# Substitutions in a minibinder for a Xanthomonas WG repeat-containing protein

The binder covered a surface built mostly from loops, where aromatic rings and prolines lay among aspartates, glutamates and a few arginines. This surface belonged to a WG repeat-containing protein from Xanthomonas, and the sequence used may represent one domain of it.

Target sequence: MGDPNSDRPVVPGCRLGADERLLLTPQALRRLTFDRDGLALLSVGARFYYVRADGRSLPVITWDNGPDGFTEGLTRGIFHGRIGFYDRQLREVIAPIHDFAWPFEHGVAAVCDGCSAGTPDTDGHTPMQGGHWYSIDRHNREVPAPKR

Starting minibinder, 94 residues: MEKPKDGNLFMRNRIFVEGKERTIMVYKTKDGYFEIWEVLDEEKNEFELLARIPEEEFEKLVREQQRKFREKGEPMNYSDLLEDLVEKILKERR

In silico complex, binder last:
Amino acid sequence: MGDPNSDRPVVPGCRLGADERLLLTPQALRRLTFDRDGLALLSVGARFYYVRADGRSLPVITWDNGPDGFTEGLTRGIFHGRIGFYDRQLREVIAPIHDFAWPFEHGVAAVCDGCSAGTPDTDGHTPMQGGHWYSIDRHNREVPAPKR
Amino acid sequence: MEKPKDGNLFMRNRIFVEGKERTIMVYKTKDGYFEIWEVLDEEKNEFELLARIPEEEFEKLVREQQRKFREKGEPMNYSDLLEDLVEKILKERR
Repeated sequence: MGDPNSDRPVVPGCRLGADERLLLTPQALRRLTFDRDGLALLSVGARFYYVRADGRSLPVITWDNGPDGFTEGLTRGIFHGRIGFYDRQLREVIAPIHDFAWPFEHGVAAVCDGCSAGTPDTDGHTPMQGGHWYSIDRHNREVPAPKR
Repeated sequence: MEKPKDGNLFMRNRIFVEGKERTIMVYKTKDGYFEIWEVLDEEKNEFELLARIPEEEFEKLVREQQRKFREKGEPMNYSDLLEDLVEKILKERR
């Protein structure tokens, strides 16, 4: 039985594994709703996870009660506090080595190494501060920043 | 009408539109849509479908919102996106 103040169902047979990925029993997997790309979405603790029917899962960036979506076919997955990019098959396209990354726009993403979250503003948002910012392509190769 | 039956709850936010706090649920459906629902009375299972948006169109709206927050150096704010969408929907229904 879930938290009485929660609007999300509890999924029996779903536990957090040591690798930051979800452990789901076959029964739990069969109870999930998968979209036309074969993805389900679960909220566990303070994180959102995309899940595939074969049991693979990916924790993604979570914003004000919502998960990171897919932009230009990629979502921003998290591993050991670092950001990488994953496709709808949850295959790693860019390894999770950046401290932060903006979504791709026209094949280019701004990423940051060495930055951290700053102090939350009056709306509760936390801007990224510091670090070395640069632009990458889909192969994690540095490219010139796009013109505005 | 009853709560959404087909899809994953993508987000649930409380927003303020037209002088009223509203609880909004967004579902990602199996058939490739995002559905925007308002919770009218959860104990009575009363919900209202505000919009049904193709996945590609909703993803474009999210991308545009993320770009705006990138210019401020801030992460995406779903609540502002939802307030803009719901405000527009309600004005068009008048």

However plausible they seem, the structures and binding effects described here were predicted, not measured. Each trial altered the baseline, the best design up to that point, and was compared with it.

## Trial 1

The binder received aspartate in place of Glu55 and valine in place of Pro75. Glu55, in its first helix, had formed salt bridges with the target's Arg36 and Arg88, near Asp37; Pro75, in a loop, had rested on the target's Trp63.

The pair was inferior by the score and was dropped. No reliable pose emerged. The shorter acid may have reached the arginines poorly, but neither substitution was tested alone.

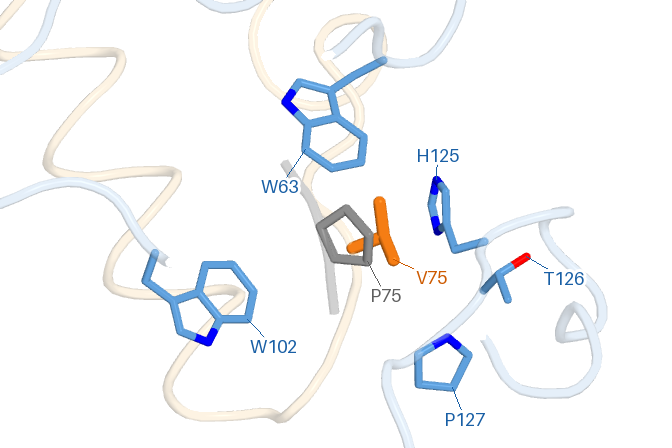
Valine in place of Pro75, overlaid on the baseline pose near target Trp63 and Trp102, with the old side chain gray, the new one orange and target residues blue. Each close-up shows one of several predicted models, with close polar atoms joined by dashes; the text follows the consensus of the predictions, so the two can differ.

## Trial 2

Glutamate was put in place of Gln66, a first-helix residue that had packed against the target's Pro103.

By the score this variant was inferior, and glutamine stayed. Its placement on the target was uncertain, so no contacts could explain the result.

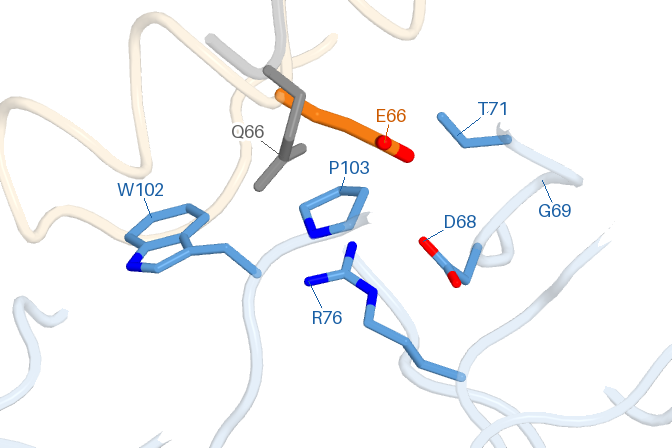
Glutamate in place of Gln66, overlaid on the baseline pose near target Asp68, Arg76 and Pro103.

## Trial 3

Further along that helix, valine stood in place of Arg70, which had lain against the target's Trp102.

The substitution proved inferior and was discarded. No dependable complex was modelled. Arginine can spread its long, flat-tipped side chain over an aromatic ring, and valine probably lacked the reach.

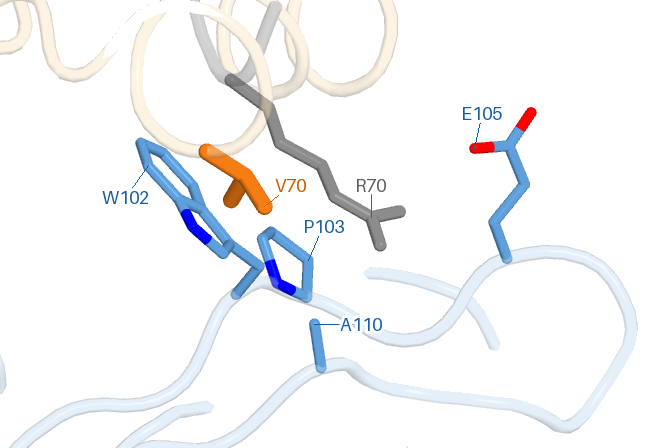
Valine in place of Arg70, overlaid on the baseline pose near target Trp102 and Glu105.

## Trial 4

The binder's first strand took phenylalanine in place of Leu9, which had only grazed the target's Arg8 and Leu41.

The score was essentially unchanged, and leucine remained. With the pose unsettled, there was no evidence that the ring found a useful partner.

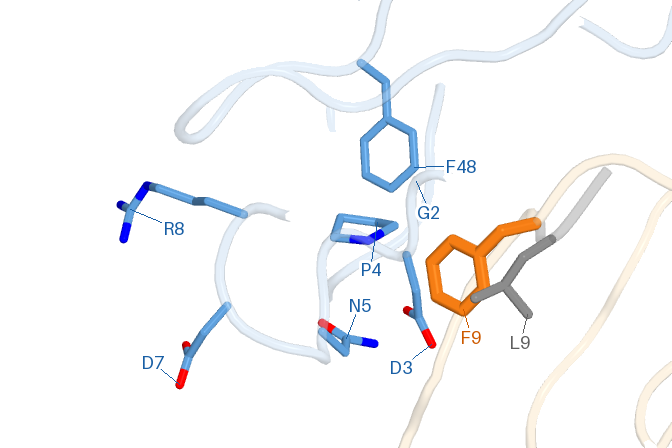
Phenylalanine in place of Leu9, with target Asp7, Arg8 and Phe48.

## Trial 5

Lysine was tried in place of Arg63, which had packed from the first helix onto the target's Thr71.

The variant scored as inferior and was set aside. It gave no trustworthy pose. Since the charge was preserved, arginine's broader tip may have mattered.

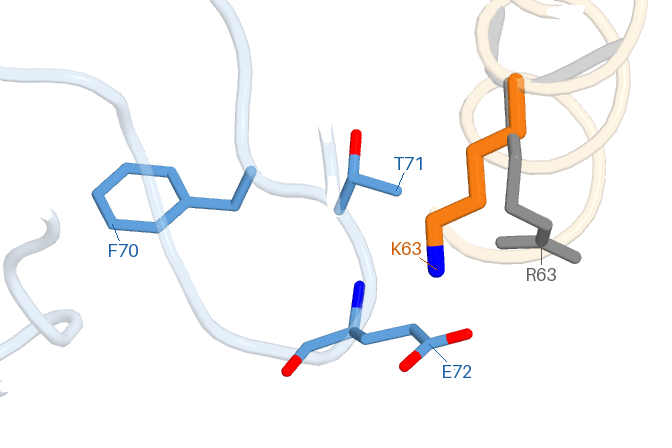
Lysine in place of Arg63, overlaid on the baseline pose near target Thr71.

## Trial 6

Glutamate in place of Arg67 reversed a charge on the first helix. The arginine had formed a salt bridge with the target's Glu105.

The result was inferior by the score, so arginine was retained. Although the binder could not be placed with confidence, turning an attractive pair into two neighbouring acids was a likely cause.

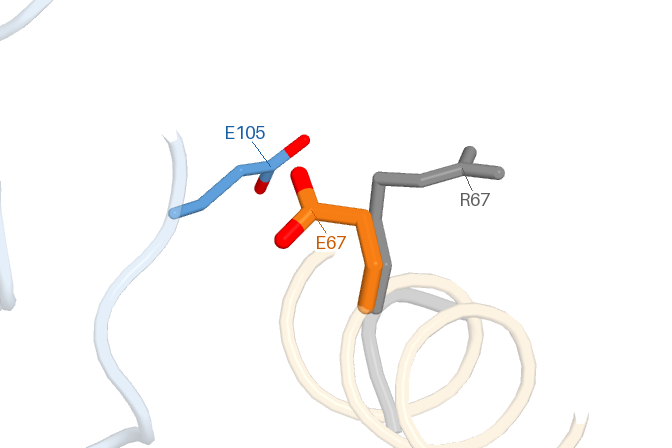
Glutamate in place of Arg67, overlaid on the baseline pose near target Glu105.

## Trial 7

The loop after the first helix received tyrosine in place of Glu74, whose negative charge had sat close to the target's Asp121.

This design was far superior by the score and became the baseline. Tyr74 hydrogen-bonded to Asp121 and packed on the target's His125, Thr126 and Pro127. The binder's Phe69 and Asp80 also gained contacts with His125, while its Glu55 lost the bridge to target Arg88. Tyrosine probably helped both by relieving repulsion and by giving this target loop a ring to rest against.

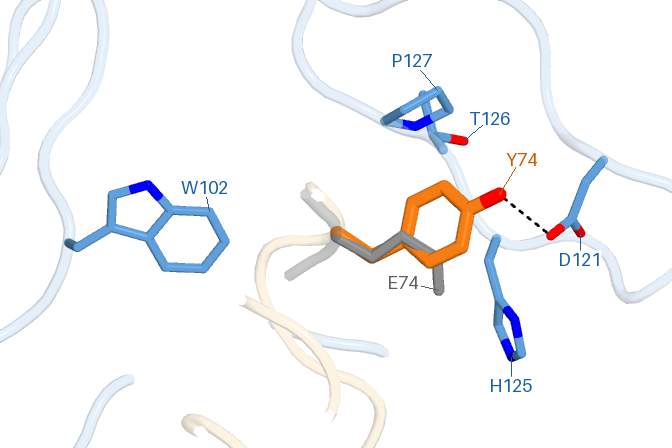
Tyrosine in place of Glu74, with target Asp121, His125, Thr126 and Pro127.

## Trial 8

In the second helix, leucine was put in place of Tyr78. The tyrosine had packed on the target's Trp63 and Gly66 and hydrogen-bonded to the backbone of Pro67, while its own backbone bonded to target Asp64.

The variant was far inferior and was rejected. No credible pose was found. Leucine offered neither a flat ring nor a hydroxyl, and this site probably depended on one or both.

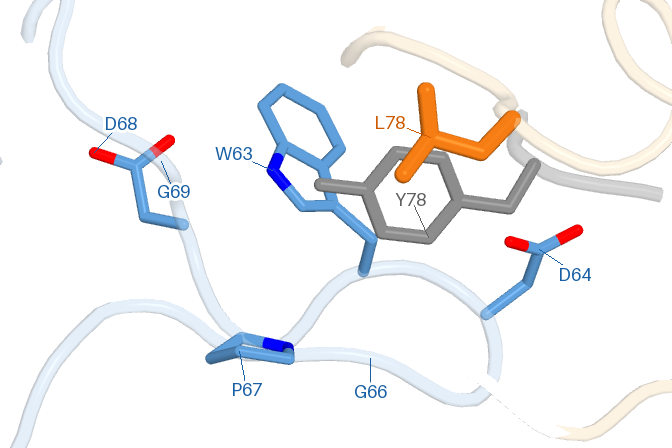
Leucine in place of Tyr78, with target Trp63, Asp64, Gly66 and Pro67.

## Trial 9

Lysine stood in place of Asn13, a first-strand residue that had hydrogen-bonded to the backbone of the target's Asp64.

The score marked it inferior, and asparagine stayed. Yet Lys13 kept that bond, packed on Asp64 and formed a salt bridge with it. The contacts did not explain the decline, though an exposed salt bridge often barely repays the cost of displacing water.

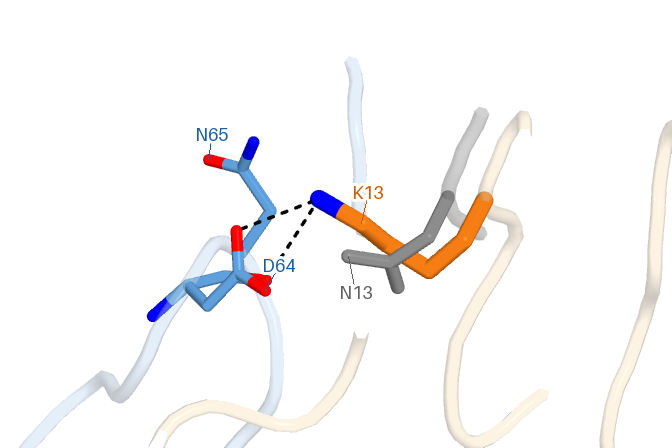
Lysine in place of Asn13, with target Asp64 and Asn65.

## Trial 10

Arginine was introduced in place of Leu9, which in this baseline had packed on the target's Arg8.

This was inferior by the score and was not kept. Arg9 lost that packing and merely brushed target Leu41, although the binder's Tyr74 gained packing on target Asp121. Since phenylalanine had been tolerated earlier, a nonpolar side chain may have suited Arg8 better than a second positive charge.

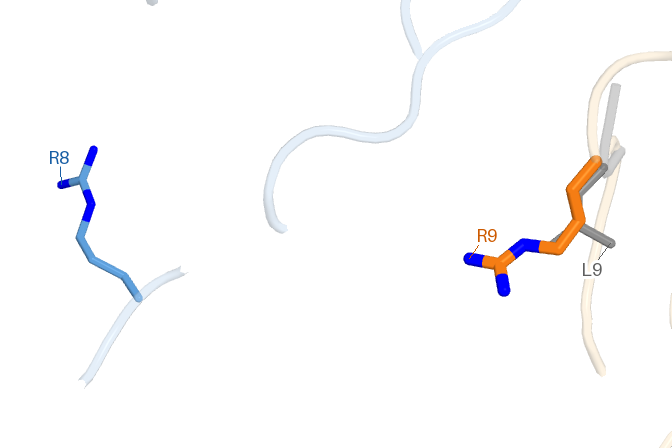
Arginine in place of Leu9, with target Arg8.

## Trial 11

Glutamate was again put in place of Gln66, now in a binder carrying Tyr74. Here the glutamine had only skimmed the target's Thr71, Arg76 and Pro103.

This time the variant was superior, and it became the baseline. Glu66 formed a salt bridge with target Arg76 and packed on Trp102 and Pro103, despite the like charge of nearby Asp68. The binder's Asn77 lost its packing on target His125. Tyr74, the only difference from trial 2, may have settled the binder so that the acid could meet Arg76.

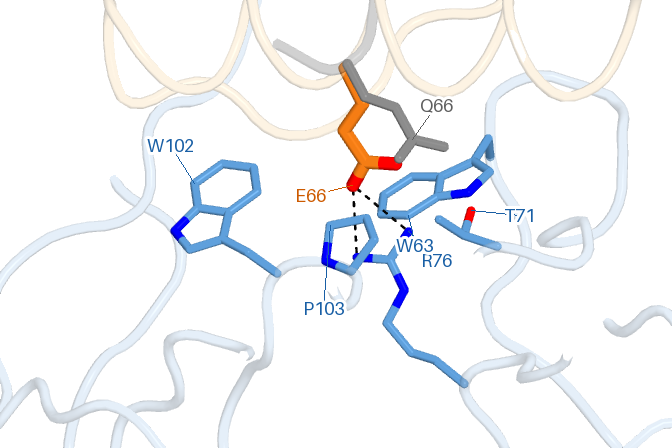
Glutamate in place of Gln66, with target Arg76, Trp102 and Pro103.

## Trial 12

The binder took tyrosine in place of Phe10 and histidine in place of Arg70. Phe10 had packed from the first strand onto the target's Pro67, and Arg70 onto its Trp102.

Together they were far inferior by the score, and both were dropped. The pose was uncertain. Burying a new hydroxyl could have been costly, as could shortening residue 70, as in trial 3, but the effects could not be separated.

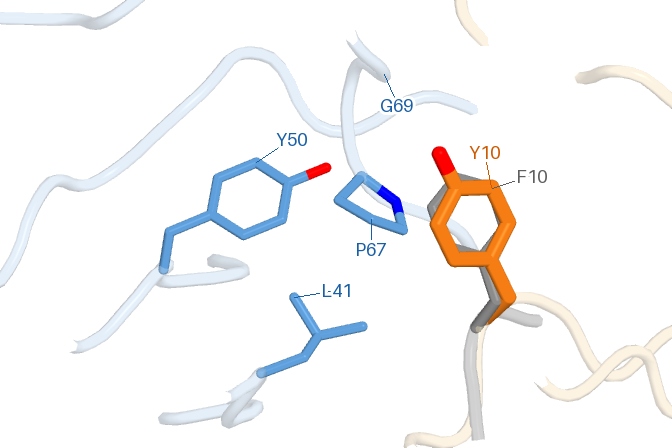
Tyrosine in place of Phe10, overlaid on the baseline pose near target Leu41, Tyr50 and Pro67.

## Trial 13

Glutamate in place of Asp31 was combined with leucine in place of Tyr78. Asp31, in a binder loop, had scarcely met the target's Arg36, whereas Tyr78 had engaged its Trp63, Asp64, Gly66 and Pro67.

The combination came out far inferior and was abandoned. No reliable complex was obtained. Leu78 alone had done similar harm in trial 8, making it the likelier cause.

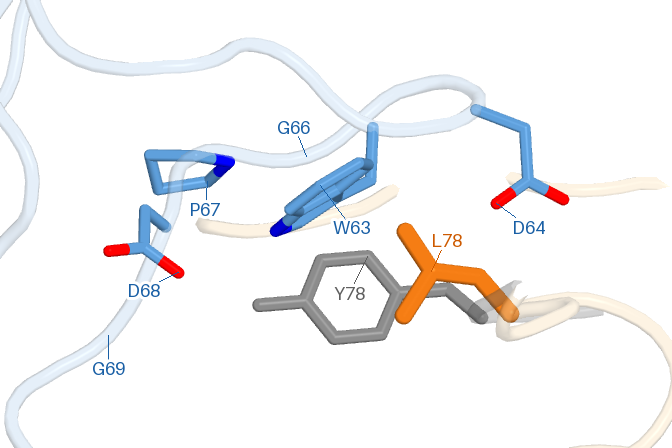
Leucine in place of Tyr78, overlaid on the baseline pose near target Trp63, Gly66 and Pro67.

## Trial 14

Arginine was put in place of Met11, and histidine in place of Lys28. Met11, on the first strand, had lightly touched the target's Asn65 and Gly66; Lys28, on the second, had formed a salt bridge with its Asp35.

By the score the pair was inferior, leaving the baseline as it was. Arg11 bridged to target Asp64, bonded to the Trp63 backbone and packed on Gly66, while His28 only packed on Asp35. The binder's Asn8 and Arg12 gained hydrogen bonds, but its Tyr78 lost the Gly66 packing and the bond to Pro67. Those losses and the missing Asp35 bridge may have outweighed the gains.

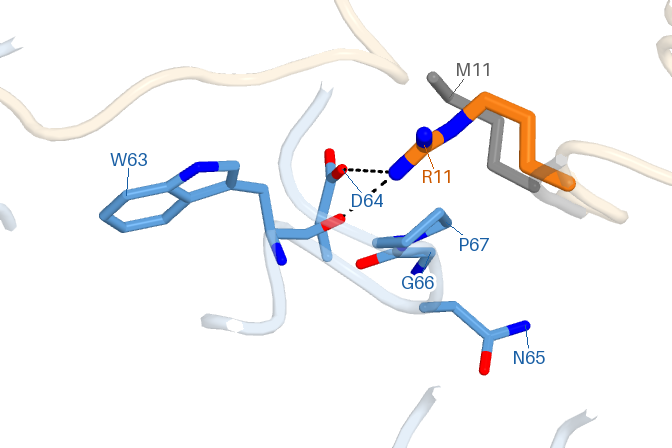
Arginine in place of Met11, with target Trp63, Asp64 and Gly66.

## Trial 15

Aspartate stood in place of Asn8. This first-strand residue had hydrogen-bonded to the backbone of the target's Thr33 and packed on Thr33 and Leu41.

Despite the similar shape, the variant was far inferior and was discarded. Its pose remained unresolved. Aspartate lacks asparagine's hydrogen-bond donor, and its charge was probably unwelcome beside a leucine.

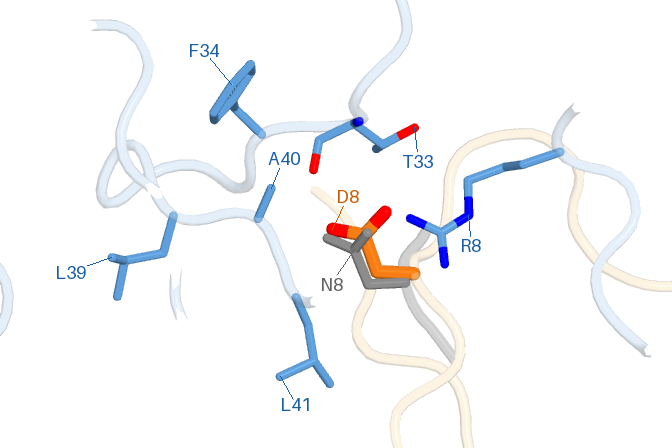
Aspartate in place of Asn8, overlaid on the baseline pose near target Thr33 and Leu41.

## Trial 16

The binder received valine in place of Met11 and leucine in place of Pro75. Met11 had grazed the target's Asn65 and Gly66, and Pro75 had packed on its Trp63, Phe100 and Met128.

The pair was superior by the score, and both were kept. Val11 made only light contacts. Leu75 preserved proline's packing, added target Trp102 and Thr126, and formed a backbone hydrogen bond with Thr126. The binder's Asn13 gained a bond to target Asn65, while its Asn8 lost packing on target Thr33. Leucine may have filled this hydrophobic patch better than proline or the shorter valine of trial 1, but no substitution at position 75 was tested alone.

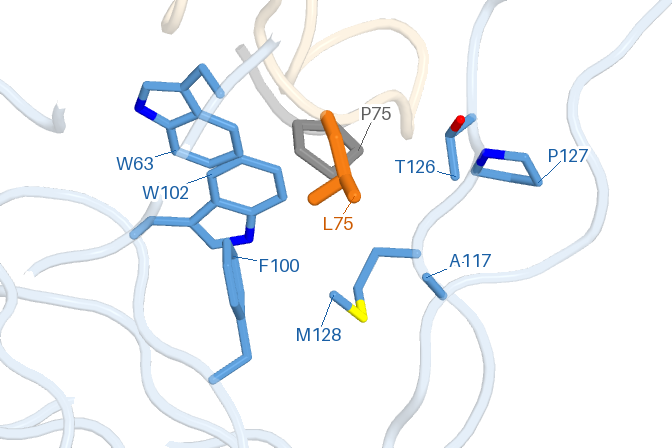
Leucine in place of Pro75, with target Trp63, Phe100, Trp102, Thr126 and Met128.

## The resulting design

The best design carried Val11, Glu66, Tyr74 and Leu75. It was far superior to the start by the score, and its interface was predicted with confidence.

Final sequence: MEKPKDGNLFVRNRIFVEGKERTIMVYKTKDGYFEIWEVLDEEKNEFELLARIPEEEFEKLVREQERKFREKGYLMNYSDLLEDLVEKILKERR

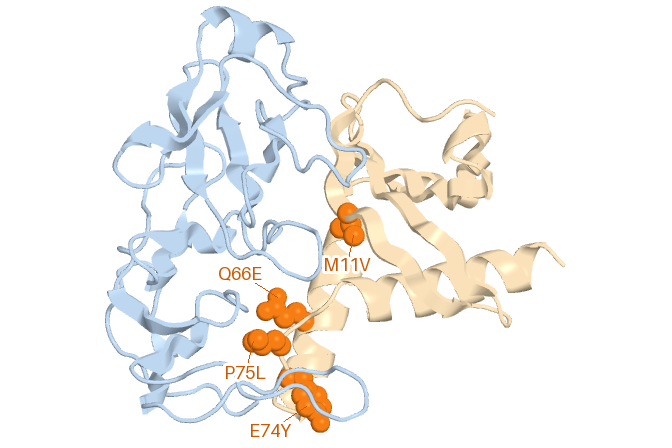
The whole final complex, with the target pale blue, the binder pale orange and side chains that differ from the start as orange spheres.

## What the predictions favored

The predictions favored large aromatic or nonpolar side chains against the target's loops. Binder Tyr74 met target Asp121 and His125 through Pro127, and binder Tyr78 met Trp63, Gly66 and Pro67. With less direct evidence, they also favored leucine at binder position 75, against the target's aromatic rings and Met128, and phenylalanine at 10, against its Pro67.

Among polar binder residues, they favored neutral asparagines at 8 and 13 for bonding to the target's backbone, and arginines at 63, 67 and 70. Glutamate at 66, facing target Arg76, helped only once Tyr74 was present. Binder Lys28 and Glu55 supplied salt bridges to target Asp35 and Arg36, though neither was varied alone.

The predictions disfavored acids at binder positions 8, 67 and 74, arginine at 9, and smaller side chains at 70 and 78. New salt bridges to the target's Asp64 appeared only in inferior designs, so an added contact was not enough to imply stronger predicted binding.